# Substitutions in an antibody Fv against a bacterial 8-oxo-dGTP diphosphatase

The surface covered by this antibody lay mostly near the C-terminus of a bacterial 8-oxo-dGTP diphosphatase. It comprised two helical stretches, the loop between them and part of a neighbouring strand, mixing charged, polar and hydrophobic groups.

Target: MIEVAAAIIENAQGQILIAKRKVGKSQAGLWEFPGGKIEAGETAQDCLVRELQEEMNMLIQPGERFGVNEHDYGTVQIRLIAYWATFVSGEMRLVDHDEYAWVERDELNNYIFAPADIKFVEMLV

Starting Fv: VH: EVQLVQSGAEVKKPGESLKISCKGSGYEFEYSNMGWVRQMPGKGLEWMGIISPKYGKIRYSPSFQGQVTISADKSITTAYLQWSSLKASDTAMYYCARYMVQVGLAYWGQGTLVTVSS VL: DIVMTQTPLSSPVTLGQPASISCRSSQSLLGPGGPTGLSWLQQRPGQPPRLLIYDVSNRFSGVPDRFSGSGAGTDFTLKISRVEAEDVGVYYCMQDFRYPFTFGGGTKVEIK

In silico complex, binder last:
């Protein structure tokens, strides 16, 4: 079981940040909520601050826990732990994603998400 | 297995209130969306609205905004559709349906027949 | 609102023969994110609707392979390769691309 943190990031307009998985990675071309693997001794919130800085050049402020999803990809089991977060600052620079978008909640169902993330999309729409 | 079980048929008079229910089981109710669909006698399907129980909003079709109230009680995994004052034109079959992102209205209740007559 | 228009209104079919049902949306269901948001429902006499096809062409769990969907943009088709007696009923297309969700007017399939 791999523990992964995900951030449900809302901007001042109430839009949610999503990002498209990079070509050449597992689940390539699918959308996800940004985050990454939780490292030893790290909280999910600390993981999110670190990962968003590393992967997107963004400073975020984590909030309440949004939800948890355990997903079996067959070759790996993931425990995806999602937190609400707000965008604080930063000029978006993608390291590990091909695209990003700020999306209205009622338009999220127009994107194809990685299977582990679908539960969180359903909670938002 | 996913099941949606609706409350039984209702016979009402104009002006009466009514609250019908849809109990979901076999899935994580609070993380999933429940829609309501009307089918008037001999007619097609009409989407009435949808509720996302935990963090979502209630959305109504413009035709039903202000006409009905959609709600849910996640502690008993139940969604509700209610009228404060029924009209004869509310006579219809009412279905609940679980909305699944990227799929649609995937699972349906058995329907609740509501008959409103003098 | 996206208007969904189905043709024909009624499709009498000889048992074992194919049936084809058309659905046209008033707006393109092609969005920036990918899924088209077009599904097909079957309603047998006296029964609730059931999902047959989602995202234009994917069969839902338990749906026989004689049902297939195709199309893009504004034009979509449901085909039944060999109509069986249990296929009698009304078929609806639905879009969940944009709120409010909307249905086609229905196509009645019956055995002649």

All structures were modelled, and every binding outcome was a prediction drawn from them, not a measurement. Numbering runs sequentially along each chain. Each variant was compared with the working design, the best up to that point.

## Heavy-chain V101I

With V101I in CDR-H3, predicted affinity was far lower. Heavy-chain Val101 had nestled among target Asn109, Val121, Glu122 and Val125, its backbone hydrogen-bonded to Glu122. The variant could not be placed reliably, suggesting little room for even one more carbon.

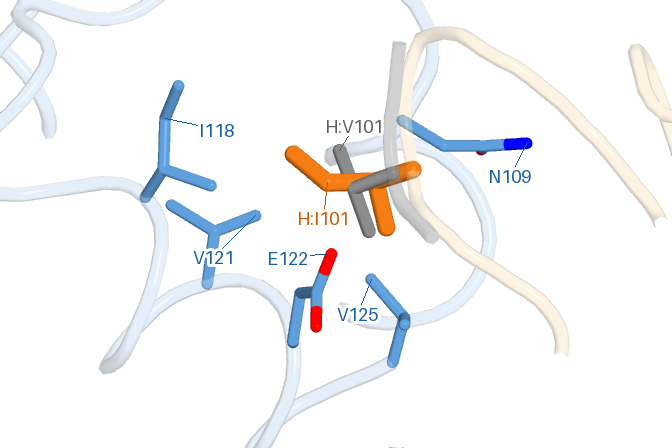
Heavy-chain V101I near target Val121, Glu122 and Val125, with the old side chain gray, the new one orange and target residues blue. Here and below, any dashes link polar atoms that lie close in one sampled model; the text counts only contacts that most of the models share.

## Heavy-chain Y55M + G56R and light-chain G34A + Y99D

Together, these substitutions lowered predicted affinity sharply. Heavy-chain Tyr55 had lain against target Phe66, Trp84 and Met123, and light-chain Tyr99 against target Asp106. No dependable complex emerged. Lost aromatic contacts, crowding at the former glycines or repulsion between aspartates could each have contributed.

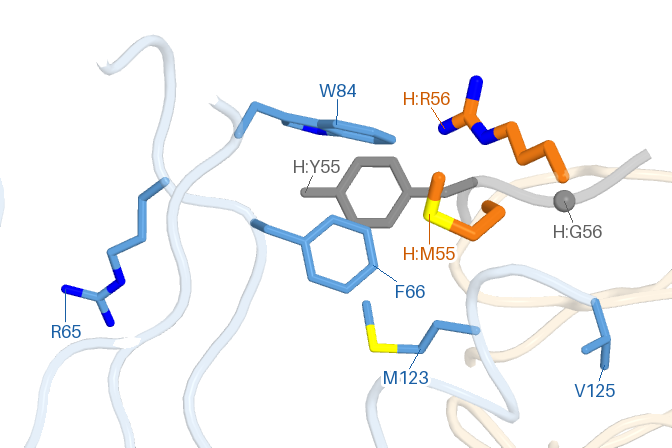
Heavy-chain Y55M + G56R near target Phe66, Trp84 and Met123.

## Heavy-chain Y31N + V101Y + Q102F and light-chain P35W

Predicted affinity was much lower for this combination, and its binding geometry was uncertain. Three positions gained bulky rings, including heavy-chain 102, whose glutamine had hydrogen-bonded to the backbone of target Phe113. Crowding was plausible, but no single substitution could be blamed.

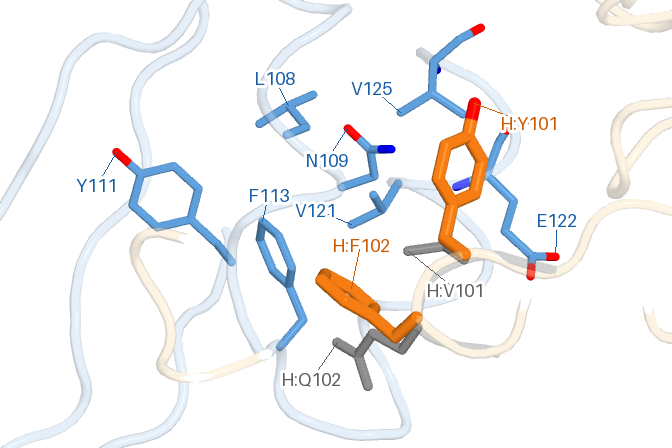
Heavy-chain V101Y + Q102F laid onto the earlier design's pose, near target Asn109, Phe113 and Val121.

## Heavy-chain N33Q

N33Q in CDR-H1 gave far lower predicted affinity. The asparagine had hydrogen-bonded to the backbone of target Glu122. Glutamine carries the same amide one carbon further out and may have been too long, though no trustworthy model was available to confirm this.

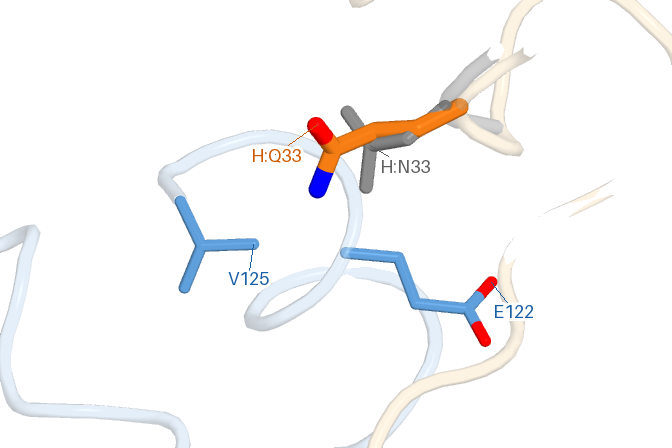
Heavy-chain N33Q beside target Glu122 and Val125.

## Light-chain P35R

Predicted affinity was far higher with P35R in CDR-L1. Proline had rested against target Asn110, Tyr111 and Ile112. Arginine kept contact with Asn110 and Ile112 and added a hydrogen bond to the Asn109 backbone. Proline cannot donate hydrogen bonds, so supplying a donor probably helped. This variant became the working design.

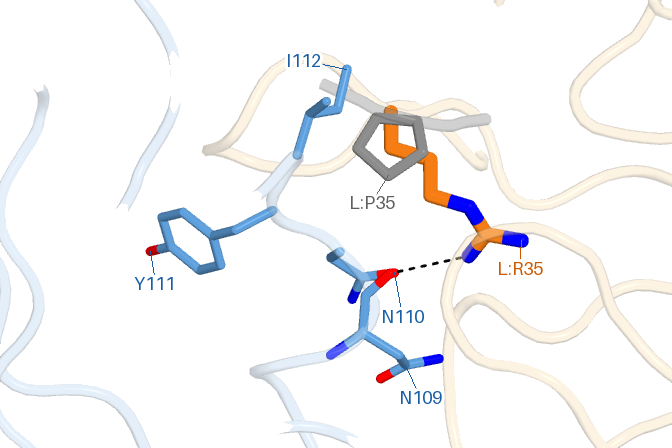
Light-chain P35R beside target Asn109, Asn110, Tyr111 and Ile112.

## Heavy-chain K57R and light-chain R35N + F97Y + F101H

This set left predicted affinity far lower and yielded no reliable complex. Heavy-chain Lys57 and light-chain Phe101 had lacked consistent target contacts, while light-chain Phe97 had engaged target Asn110. Losing the reach of light-chain Arg35 was a reasonable suspect, although it was not tested alone.

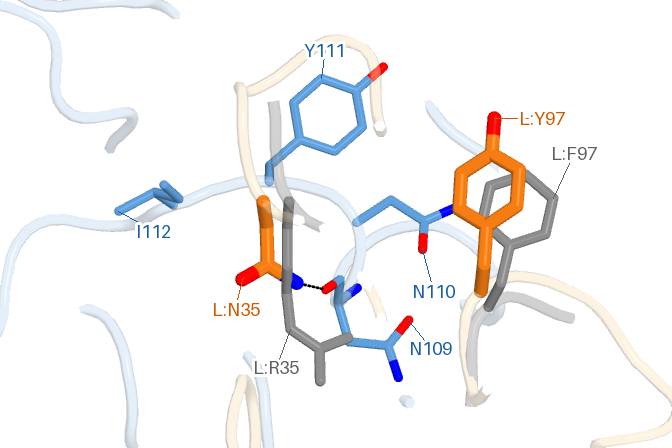
Light-chain R35N + F97Y near target Asn109, Asn110 and Ile112.

## Heavy-chain K54Y + Y55R

The CDR-H2 pair K54Y + Y55R produced higher predicted affinity. In effect, the aromatic ring moved one position along: heavy-chain Tyr54 covered target Phe66 and Met123, where lysine had reached only Met123. Heavy-chain Arg55 hydrogen-bonded to the backbones of target Leu124 and Val125. The combined gains apparently outweighed any repulsion from nearby target Arg105, and both substitutions were carried forward.

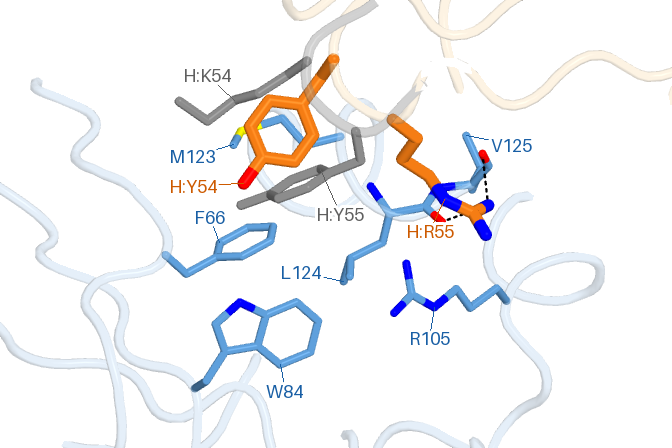
Heavy-chain K54Y + Y55R among target Phe66, Arg105, Met123, Leu124 and Val125.

## Heavy-chain Y99F

Y99F in CDR-H3 left predicted affinity about the same. Removing the hydroxyl traded a hydrogen bond to target Asn109 for nonpolar contact with it. Elsewhere, heavy-chain Gln102 gained a backbone hydrogen bond to Asn109, while heavy-chain Arg55 lost its bond to target Val125. Such shifts may have cancelled, and the working design stayed as it was.

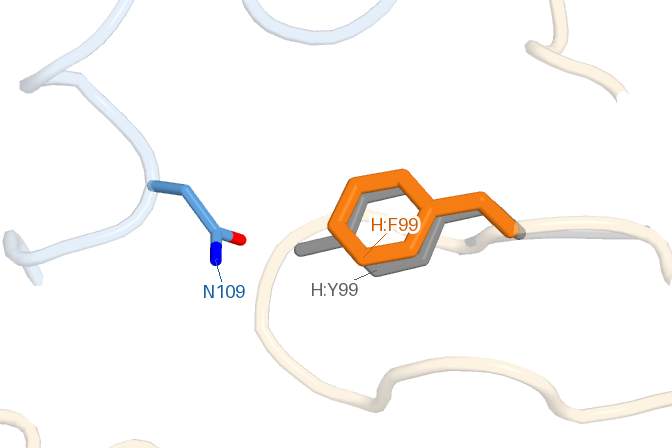
Heavy-chain Y99F beside target Asn109.

## Heavy-chain N33Y

With N33Y, predicted affinity was much lower. In the working design, asparagine only grazed target Glu122 and Val125. Tyrosine pressed against Val125 and bonded to its backbone, but heavy-chain Tyr54, Arg55 and Val101 lost packing with target Phe66, Leu124 and Val125, respectively. Taken with N33Q, this suggested that larger side chains here disturbed the surrounding fit.

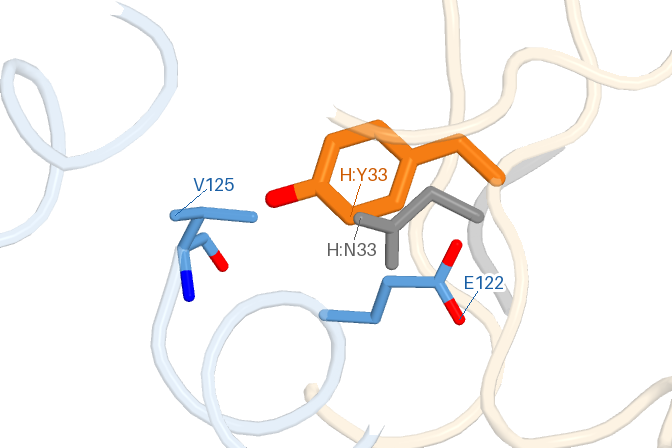
Heavy-chain N33Y beside target Glu122 and Val125.

## Light-chain R98K

Predicted affinity hardly moved with R98K in CDR-L3. Arginine had made only glancing contact with target Glu107, and lysine made none that persisted, so there was probably little to lose. Arginine was retained.

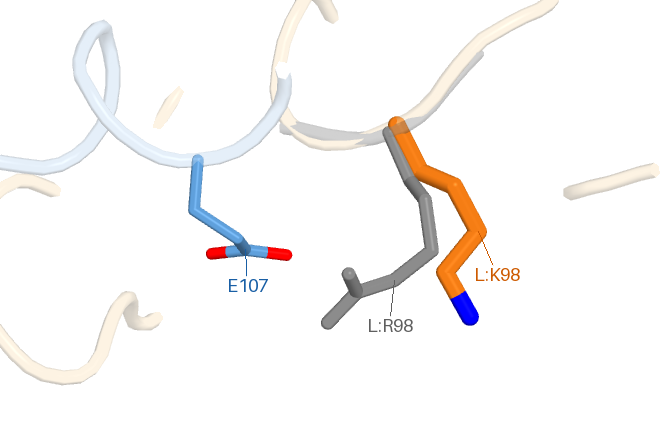
Light-chain R98K near target Glu107.

## Heavy-chain S52N + P53I + Y54F + Y99F

This variant had higher predicted affinity. Where serine had merely brushed the target, heavy-chain Asn52 hydrogen-bonded to the backbones of target Glu122, Met123 and Val125. Heavy-chain Asn33 also gained a bond to Glu122. Heavy-chain Ile53 made no lasting contact, Phe54 kept the tyrosine's partners, and Phe99 leaned on target Asn109.

An amide suits the exposed backbone at a helix end, making Asn52 a plausible contributor, but its effect was not isolated. All four substitutions entered the working design.

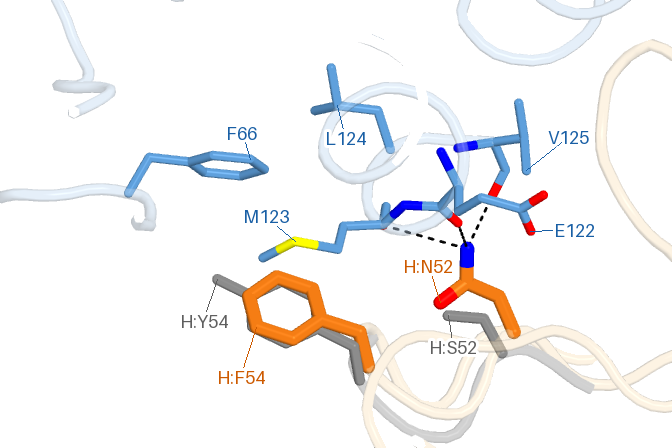
Heavy-chain S52N + Y54F near target Phe66, Glu122, Met123 and Val125.

## Heavy-chain E28Y and light-chain G33D

Predicted affinity was lower for this pair. Light-chain Asp33 formed a salt bridge with target Lys20 and hydrogen bonds with Trp31 and the Ile112 backbone. However, the glycine's backbone bond to target Asn110 disappeared, as did the salt bridge from heavy-chain Glu28 to target Lys119. The new contacts apparently did not repay those losses, and neither substitution was kept.

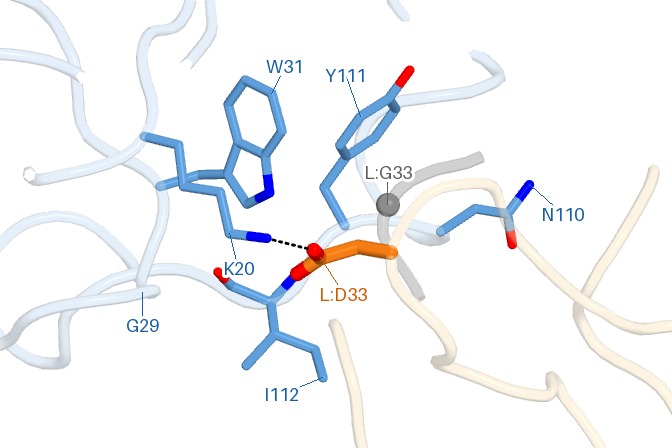
Light-chain G33D among target Lys20, Trp31, Asn110 and Ile112.

## Heavy-chain Y31F

Y31F in CDR-H1 made little difference to predicted affinity. Either ring lay against target Lys119 and Met123, suggesting that the hydroxyl was dispensable. Tyrosine stayed.

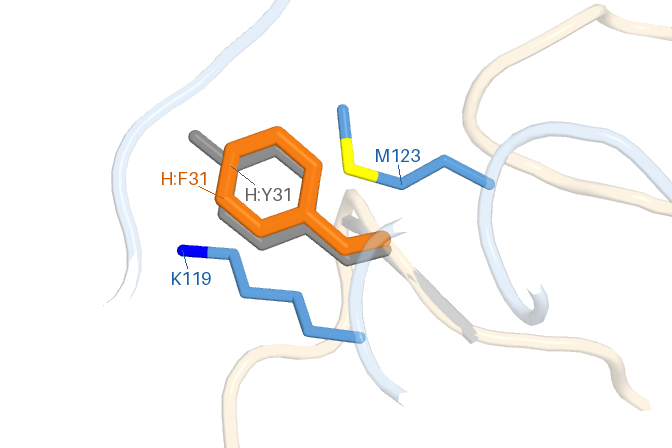
Heavy-chain Y31F beside target Lys119 and Met123.

## Heavy-chain F54W

Predicted affinity was essentially unchanged by F54W. Tryptophan covered target Phe66 and Met123 as phenylalanine had. The larger ring found no additional partner and was not adopted.

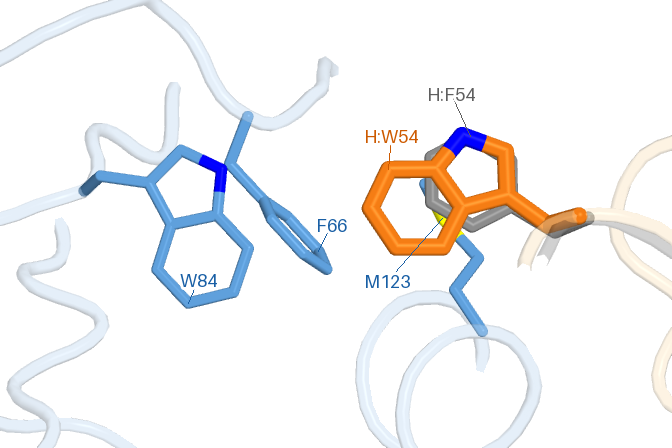
Heavy-chain F54W near target Phe66, Trp84 and Met123.

## Heavy-chain R59K and light-chain P32V

These two substitutions left predicted affinity roughly level. Heavy-chain Lys59 preserved the salt bridge to target Asp106, while light-chain Val32 touched target Tyr111 more lightly than proline had. Neither was carried forward.

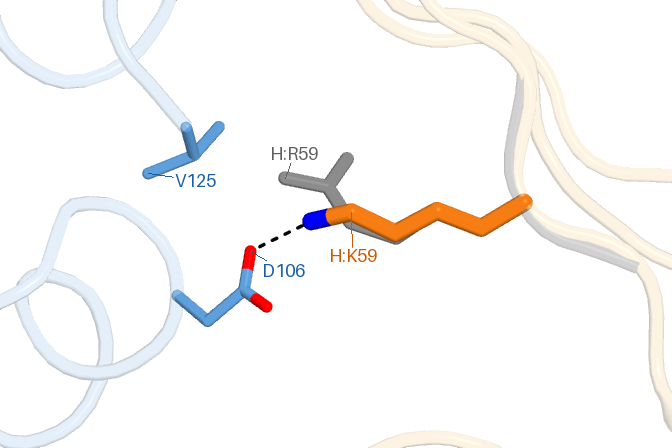
Heavy-chain R59K near target Asp106 and Val125.

## The resulting design

The best design combined light-chain P35R with heavy-chain S52N + P53I + K54F + Y55R + Y99F. Its predicted affinity was far higher than that of the starting Fv, and its interface was modelled with confidence.

Final Fv: VH: EVQLVQSGAEVKKPGESLKISCKGSGYEFEYSNMGWVRQMPGKGLEWMGIINIFRGKIRYSPSFQGQVTISADKSITTAYLQWSSLKASDTAMYYCARFMVQVGLAYWGQGTLVTVSS VL: DIVMTQTPLSSPVTLGQPASISCRSSQSLLGPGGRTGLSWLQQRPGQPPRLLIYDVSNRFSGVPDRFSGSGAGTDFTLKISRVEAEDVGVYYCMQDFRYPFTFGGGTKVEIK

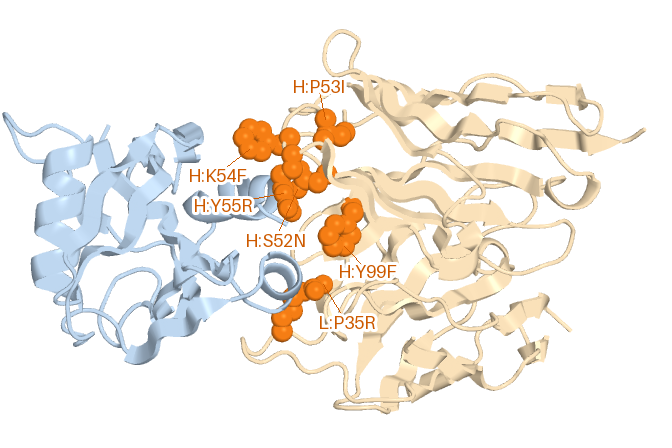
The whole final complex, with the target pale blue, the binder pale orange and side chains that differ from the start as orange spheres.

## What this target wants from a binder

The predictions favored hydrogen-bond donors facing exposed target backbone. The clearest case was light-chain Arg35 at target Asn109. Heavy-chain Asn52 and Arg55 played a similar part at the target's C-terminus, though each arrived with other substitutions.

Aromatic rings suited heavy-chain 54, over target Phe66 and Met123, and heavy-chain 31, over Lys119 and Met123, with some freedom in the choice of ring. The favored designs also kept an acid at heavy-chain 28 opposite target Lys119 and a base at heavy-chain 59 opposite target Asp106.

The predictions argued most clearly against enlarging heavy-chain Val101 or Asn33, even by one carbon. They also cautioned against gaining new contacts at the expense of the established packing around target Phe66, Leu124 and Val125.